# Editing an antibody against a DapH/DapD/GlmU-related protein

The starting design is an antibody Fv, a pair of heavy and light variable domains, seated on a patch of loops in a DapH/DapD/GlmU-related protein from an uncultured Eubacterium species. All structures and binding outcomes here are computational estimates, and none has been measured.

Target, possibly one domain of the protein: MLPHGIKGVHISKNAVIGKGCTIFHHCTIGSNTFGDSKHTGSPIIGDNVFIGAGAIIIGGIRIGDNVRIGAGCIVSDDIPDNATVVMPKPVVIEHSSYRCNKYKLIK

Starting design: VH: QVQLQQSGAELVRPGTSVKISCKASGYDFTRYYMGWVKQRPGHGLEWIGDIRVVDGYTNYNEKFKGKATLTADTSSSTAYMQLSSLTSEDSAVYFCATYRTSIRYWGQGTTLTVSS VL: DIQMTQSSSSFSVSLGDRTTITCKASEDVTKFLAWFQQKPGNAPRLLISGANTLETGVPSRFSGSGSGKDYTLSITSLQTEDVATYYCQQSKSSVFTFGGGTKLEIK

Backbone model:
Amino acid sequence: MLPHGIKGVHISKNAVIGKGCTIFHHCTIGSNTFGDSKHTGSPIIGDNVFIGAGAIIIGGIRIGDNVRIGAGCIVSDDIPDNATVVMPKPVVIEHSSYRCNKYKLIK
Amino acid sequence: QVQLQQSGAELVRPGTSVKISCKASGYDFTRYYMGWVKQRPGHGLEWIGDIRVVDGYTNYNEKFKGKATLTADTSSSTAYMQLSSLTSEDSAVYFCATYRTSIRYWGQGTTLTVSS
Amino acid sequence: DIQMTQSSSSFSVSLGDRTTITCKASEDVTKFLAWFQQKPGNAPRLLISGANTLETGVPSRFSGSGSGKDYTLSITSLQTEDVATYYCQQSKSSVFTFGGGTKLEIK
């Protein structure tokens, strides 16, 4: 269930996690305590869910069975059964000339 | 096995209230929602609302706000639905159902008859 | 509320034939869609969750498809035990709604 141990994993008191889930390091499964929120409460996560490293699952949401949550995903809405959640692809900005990456103090 | 055992049929007068029970067994009652569904002859299925048992948070279909009140008692693993100010339109079969995301397990149904 | 419309209230179909039942949502339900079978005197039975995931113990002649607002339940090689009423149901919103039902009959 915890392939890299509990390091950096936070799970709120009222969160529910189903059977057979895999939770990688640096995940947060946290509550939303604002009473006027659409998703107040803590997550209820189904069976056989994969939660990639650094994922954040917040609020009184329902995560279905057999879901894969990609690394670094921020999940604040319900996810249906058998879904895969991924982050958008990064934006790559190409430059035609040399840009210096050496650290410089900013005054 | 998962079982949801509902209270028996009710025959009541208009203007009164009724409380239907749904006793859960075979699973951890606090880890699931308990929902309620109304079915009248010829009218299909209407979702009334549900309760997130772990913290008591309720979601209601707007049509049933003020009509239905959903509660749960974790010590007895029993969910309740109270229907108030009953009219003939409330005559129906009522089901409880337990779920996380997909409505998988249902009670046997409770027939409510509202008759003068 | 999200309205669920099943355009046909009943079908008559020959044994062994393929049939389809359609369901249209008033808004994109992003595959938060289930199909139920109900026979007289019984509670509904879950067939399909997440638009296309077959529930354990449901015969493989049942399948679900669709996305967005438009969803289909298919039954191949129709059997006598498939005579029932079929409902779609959305769980995209916190207020669940059912379609009006489609009754399947044998010619």

Binder residues carry H: for the heavy chain or L: for the light chain, and target residues have no prefix. Numbering runs sequentially along each chain.

In the heavy chain, H:Y33, H:R52 and H:R100 gather around the target's hydrophobic I44. H:R100 also forms a salt bridge with D47, as H:R104 does with D65. The target's R62 meets H:Y33, H:T101 and L:F96, while L:F32 lies along D78, I79 and P80. Each round edits the working design, meaning the best one so far.

## Round 1

Problem: What does H:R31Y/H:Y57N do in CDR-H1 and CDR-H2?

Solution: It is expected to hurt, and is dropped. H:R31 rests against V16 and hydrogen-bonds to the backbone of I17, while H:Y57 leans on T40. The variant cannot be placed reliably on the target. Losing the arginine's reach or the tyrosine's broad ring could be responsible.

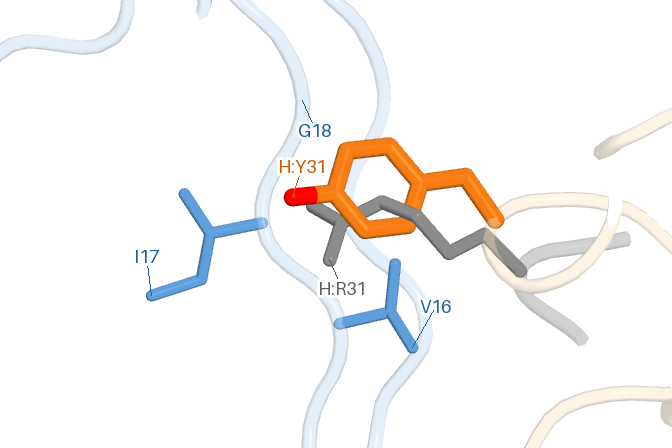
H:R31Y beside target V16, I17 and G18, with the old side chain gray, the new one orange and the target's residues blue. Here and below, any dashes link polar atoms that lie close in one sampled model; the text goes by what most predictions agree on, which may be fewer bonds.

## Round 2

Problem: How does L:F32I, an aliphatic side chain for an aromatic one, fare in CDR-L1?

Solution: Little change is expected, so phenylalanine stays. Isoleucine keeps the contact with P80 but gives up D78 and I79. Elsewhere, H:T101 leaves G64 and H:S102 loses its hydrogen bond to D81. The full spread of the ring appears dispensable.

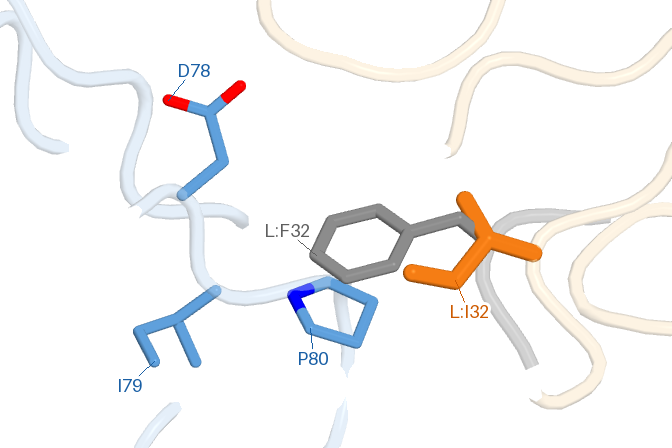
L:F32I with target D78, I79 and P80.

## Round 3

Problem: What follows from H:R31L/L:F96D in CDR-H1 and CDR-L3?

Solution: The pair is expected to hurt and is set aside. Leucine cannot make the arginine's side-chain hydrogen bond to I17, and aspartate removes the ring that lies against R62. An acid might seem a natural partner for R62, but no dependable binding arrangement emerges, and neither edit can be blamed individually.

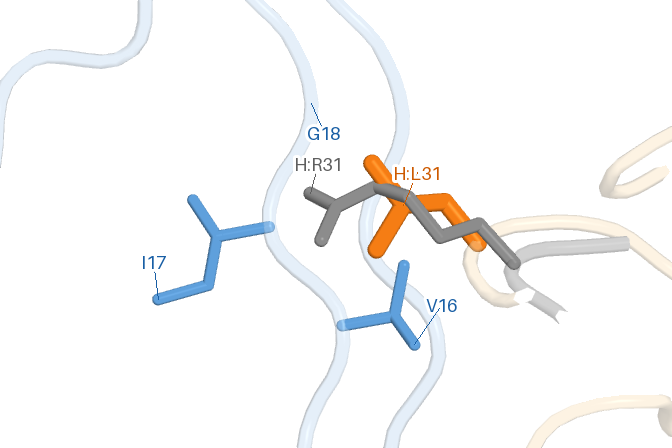
H:R31L near target V16, I17 and G18.

## Round 4

Problem: How does CDR-H2 respond to H:D50L/H:V54F/H:Y57F?

Solution: These edits are expected to hurt, and none is kept. Beforehand, H:D50 grazes R62, H:V54 meets N14 and H:Y57 meets T40. The variant's placement is uncertain, but a bulkier, greasier loop plausibly suits these polar neighbors poorly.

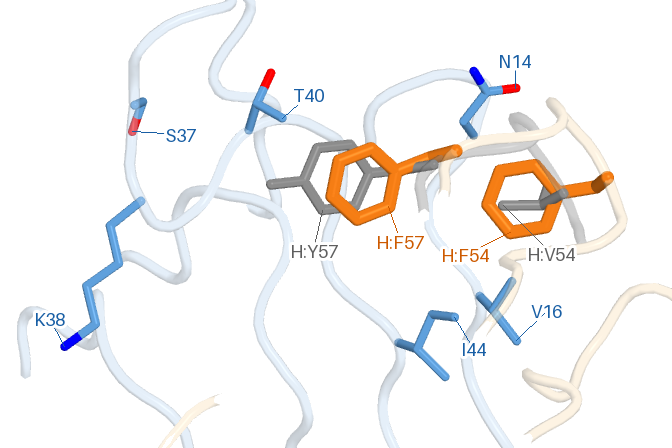
H:V54F/H:Y57F laid onto the earlier design's pose, with target residues including N14, V16 and T40.

## Round 5

Problem: What is the effect of L:S49P in the light-chain framework?

Solution: It is expected to be neutral, and serine remains. Proline gives up the hydrogen bond to D81. H:S102 loses its own bond to D81 and H:T101 leaves G64, while the backbone of L:S91 gains a hydrogen bond to R62 that may partly compensate.

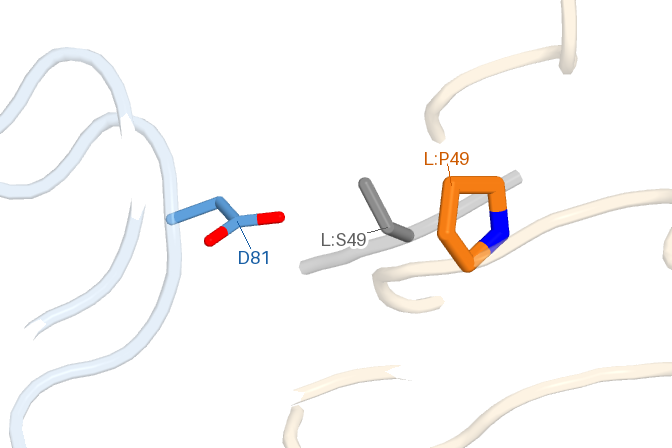
L:S49P beside target D81.

## Round 6

Problem: What happens when H:R52S/H:R104K/L:K31W changes CDR-H2, CDR-H3 and CDR-L1 together?

Solution: The combination is expected to hurt, so the working design stands. H:R52 lies against I44 and hydrogen-bonds to the T40 backbone, H:R104 pairs with D65, and L:K31 brushes P80. Serine is probably too short to do the work of H:R52, although the variant yields no trustworthy complex in which to check this.

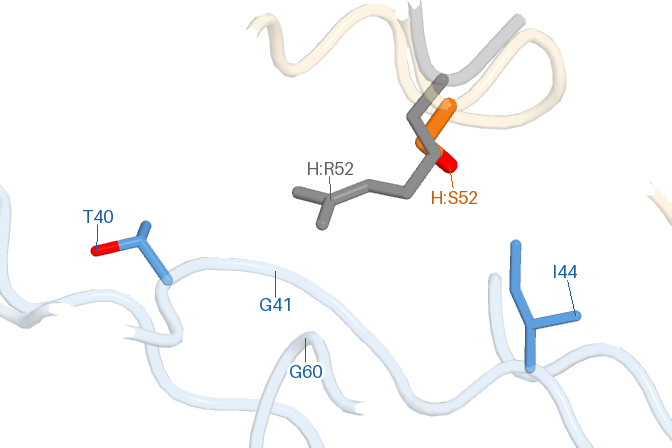
H:R52S among target T40, G41, I44 and G60.

## Round 7

Problem: Does the extra carbon of H:V53I matter in CDR-H2?

Solution: No real difference is expected, and valine is retained. Neither side chain keeps a consistent contact with the target, which probably explains the indifference.

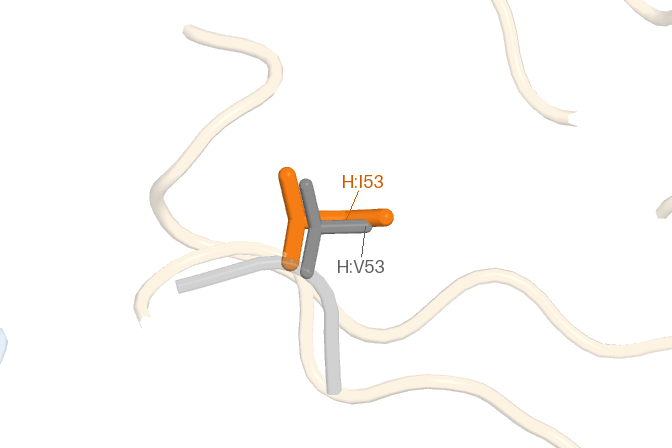
H:V53I, with no target residue close enough to draw.

## Round 8

Problem: What do the glutamates of L:S93E/L:F96E do in CDR-L3?

Solution: They are expected to hurt and are discarded. L:S93 has no lasting target contact, whereas L:F96 sits against R62, and the edited binder finds no convincing position. As in round 3, an acid may be a poor substitute for that ring, though both rounds include another edit.

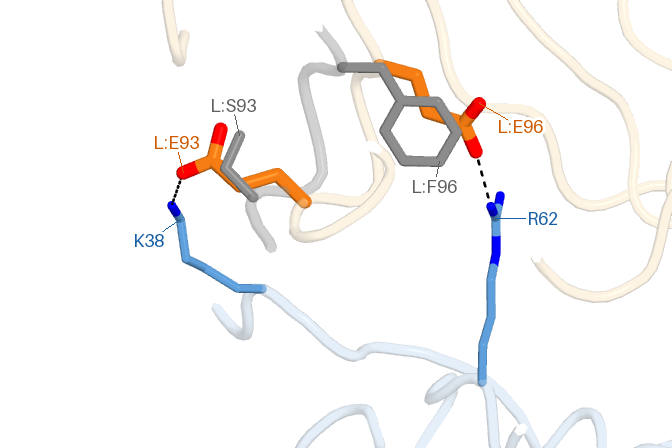
L:S93E/L:F96E with target K38 and R62.

## Round 9

Problem: How does the larger ring of H:Y33W fare in CDR-H1?

Solution: This edit is expected to hurt, and tyrosine stays. H:Y33 fits against both I44 and R62. With tryptophan the complex can no longer be modelled with confidence, suggesting that the site is particular about shape or about the tyrosine hydroxyl.

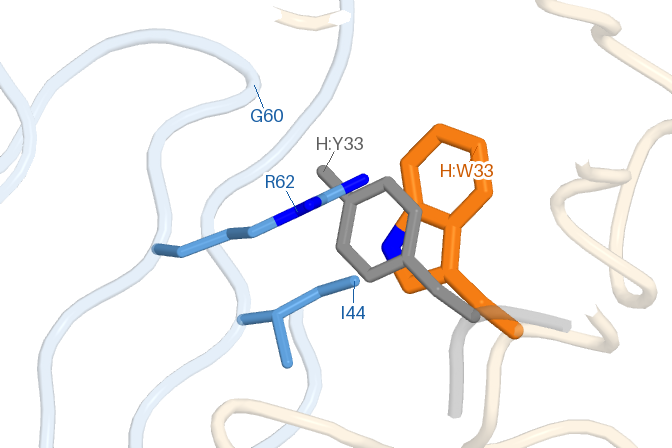
H:Y33W beside target I44, G60 and R62.

## Round 10

Problem: What about a smaller side chain at the same position, H:Y33L?

Solution: Leucine is also expected to hurt and is rejected. It leaves the binder without a reliable seat against I44 and R62. Since both a larger aromatic and a smaller aliphatic fall short, tyrosine likely offers a fit that hydrophobicity alone cannot supply.

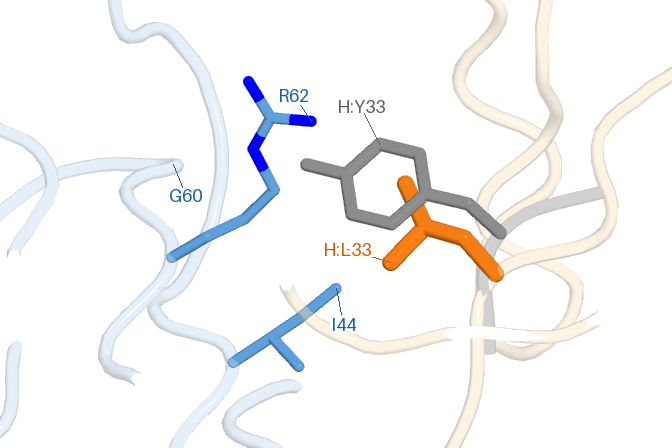
H:Y33L beside target I44, G60 and R62.

## Round 11

Problem: What comes of H:R31E/L:T53F, a charge reversal in CDR-H1 with a new ring in CDR-L2?

Solution: The pair is expected to help, and both edits enter the working design. Where threonine only skims N82, L:F53 presses against it. H:E31 keeps the V16 contact, but loses the hydrogen bond to I17 and sits near the similarly charged D47. The added packing may outweigh those costs, though neither edit is tested alone.

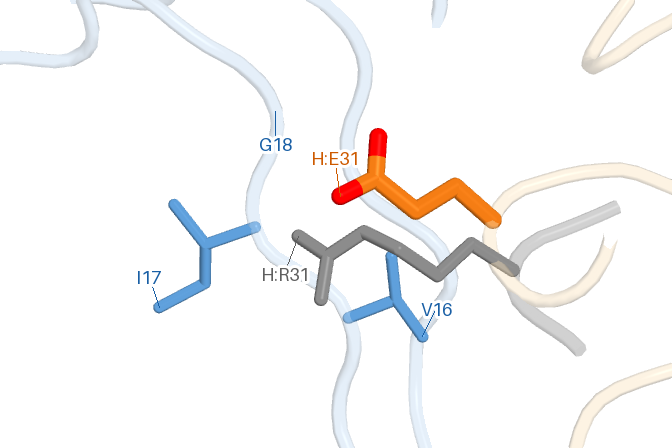
H:R31E near target V16, I17 and G18.

## Round 12

Problem: What does H:T101V do by swapping a hydroxyl for a methyl in CDR-H3?

Solution: It is expected to help and is carried forward. Valine keeps threonine's contacts with R62 and G64 but cannot hydrogen-bond to D81, and H:Y57 slips away from T40. A buried hydroxyl must repay the cost of shedding water, so this spot may prefer a nonpolar group of similar shape.

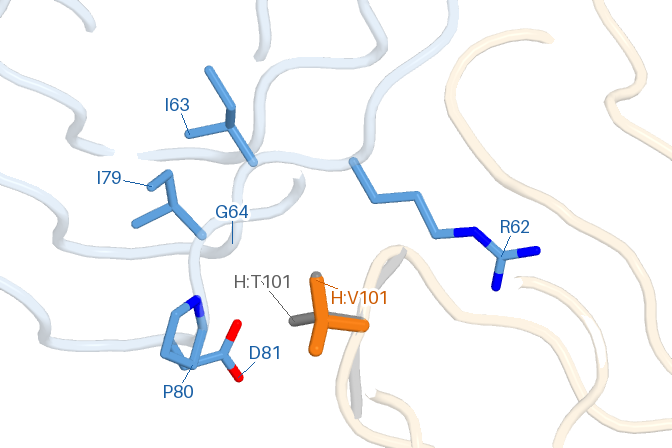
H:T101V among target residues including R62, G64 and D81.

## Round 13

Problem: How does H:V54G/H:D55N/L:F53Q play out across CDR-H2 and CDR-L2?

Solution: It is expected to hurt badly, and the working design is unchanged. Glycine removes the contact H:V54 now makes with V16, and H:N55 loses the aspartate's light touch on N14 and G41. L:Q53 still meets N82.

Elsewhere, H:R52 moves its hydrogen bond from the backbone of T40 to that of S42, H:R100 loses a salt bridge with D65, and L:S49 gains a hydrogen bond to D81. Glycine may loosen CDR-H2, but the edits' separate effects are unknown.

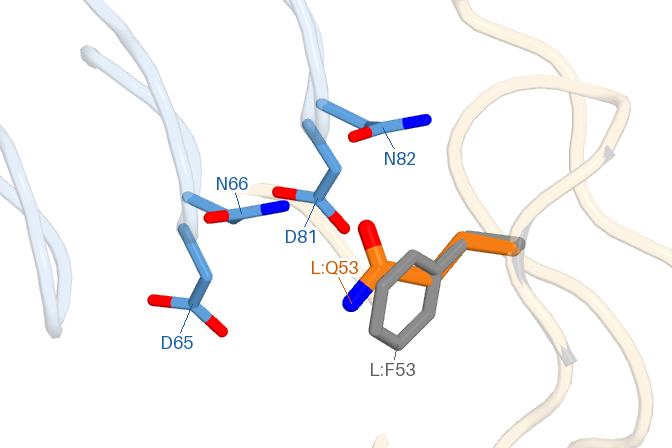
L:F53Q with target D65, N66, D81 and N82, the old binder laid onto the new pose.

## Round 14

Problem: What does H:S102N/L:F32V change in CDR-H3 and CDR-L1?

Solution: Predicted binding stays about level, and neither edit is adopted. Asparagine preserves serine's hydrogen bond to D81. Valine, like isoleucine in round 2, holds P80 while releasing D78 and I79, again suggesting that a smaller hydrophobic residue is adequate there.

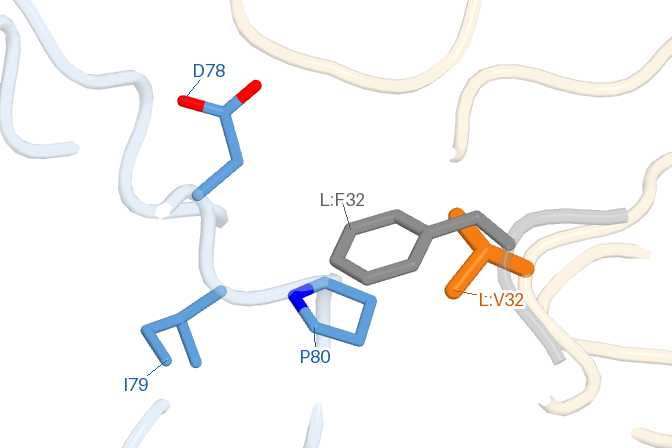
L:F32V with target D78, I79 and P80.

## Round 15

Problem: What is the result of H:Y99L/H:I103P/L:K31S in CDR-H3 and CDR-L1?

Solution: Together they are expected to help, and all three join the working design. Their own contacts explain little: H:L99 grazes R62 as tyrosine does, H:P103 stays off the target like isoleucine, and L:S31 gains only a faint touch on P80.

Around them, H:V54 gains contact with N14, H:Y57 returns to T40 and L:S49 hydrogen-bonds to D81. Meanwhile H:V101 leaves G64, and D81 loses its hydrogen bond from H:S102 and a salt bridge with H:R104. Proline restricts the backbone, so a reshaped CDR-H3 is one possible cause, but the credit belongs to the set.

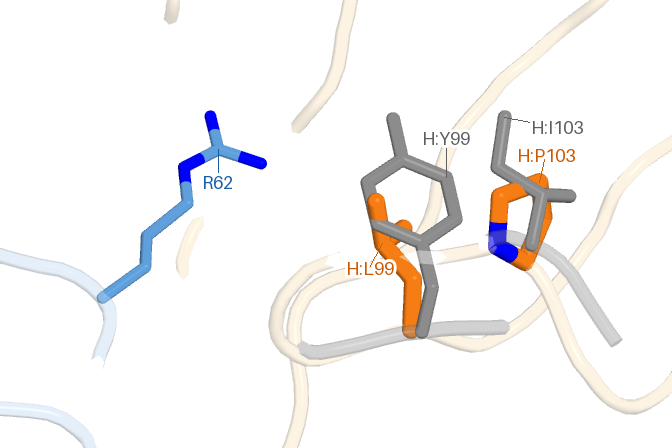
H:Y99L/H:I103P with target R62.

## Round 16

Problem: How does a larger aromatic, L:F96W, fare in CDR-L3?

Solution: Tryptophan is expected to hurt, so phenylalanine remains. By now L:F96 only brushes R62. Tryptophan makes fuller contact with it, but H:V54 loses N14. The extra bulk may shift the binder at a cost to the wider fit.

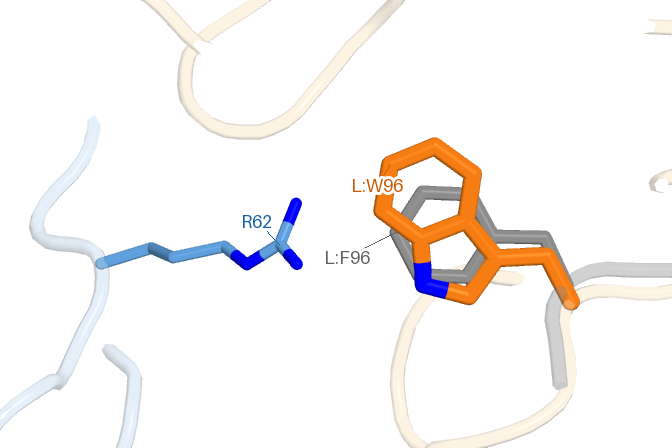
L:F96W beside target R62.

## Round 17

Problem: Does lengthening an acid with H:D28E matter in CDR-H1?

Solution: It is expected to make little difference and is not kept. The charge is the same, and neither residue steadily engages the target.

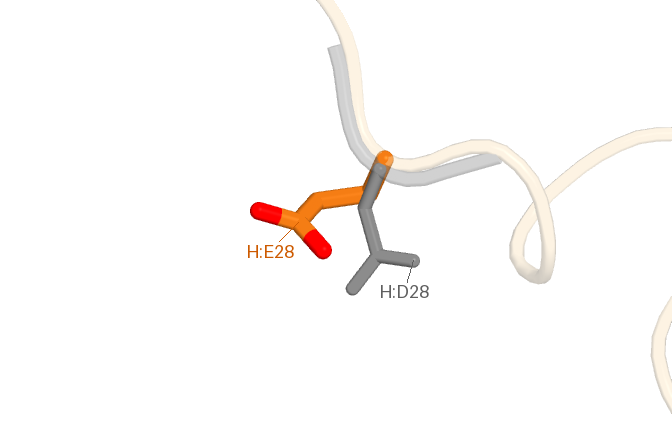
H:D28E, with no target residue near enough to show.

## What this target wants from a binder

The best design comes from round 15 and carries H:R31E/H:Y99L/H:T101V/H:I103P/L:K31S/L:T53F. Its predicted binding is far better than that of the start, and its modelled interface is moderately confident.

Final design: VH: QVQLQQSGAELVRPGTSVKISCKASGYDFTEYYMGWVKQRPGHGLEWIGDIRVVDGYTNYNEKFKGKATLTADTSSSTAYMQLSSLTSEDSAVYFCATLRVSPRYWGQGTTLTVSS VL: DIQMTQSSSSFSVSLGDRTTITCKASEDVTSFLAWFQQKPGNAPRLLISGANFLETGVPSRFSGSGSGKDYTLSITSLQTEDVATYYCQQSKSSVFTFGGGTKLEIK

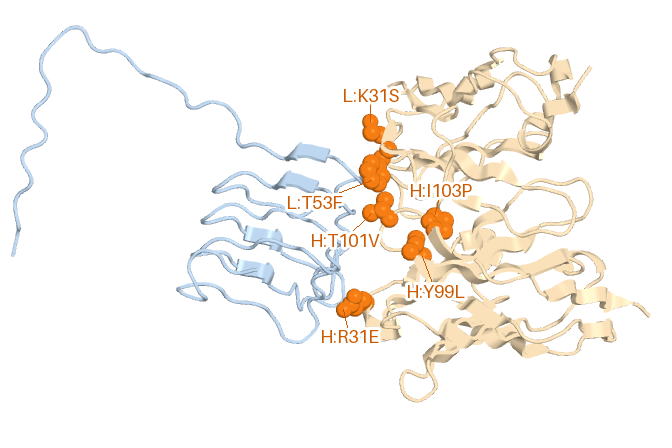
The whole final complex, with the target pale blue, the binder pale orange and side chains that differ from the start as orange spheres.

The predictions favor an interface centered on the target's I44 and R62. Tyrosine at H:33 meets both, and is preferred to tryptophan or leucine. Beside R62, nonpolar valine at H:101 is preferred to threonine, even at the price of a hydrogen bond, and phenylalanine at L:96 is preferred to tryptophan. These choices rest on single edits, making them the clearest lessons.

Around that center, the favored design matches charges: H:D50 pairs with R62, H:R100 with D47 and D65, and H:R104 with D65. The long H:R52 reaches both I44 and the T40 backbone. Further out, H:V54 covers N14 and V16, H:Y57 meets T40, L:F53 meets N82 and L:S49 hydrogen-bonds to D81. Support for these is less direct, and the L:S49 bond appears dispensable in the starting design. L:32 tolerates smaller hydrophobic residues that still reach P80.

Combined edits suggest avoiding acids at L:96, shortening H:R52 or H:V54, and loading CDR-H2 with hydrophobic bulk. Overall, the predictions favor well-fitted side chains around I44 and R62, with arginines facing the target's D47 and D65.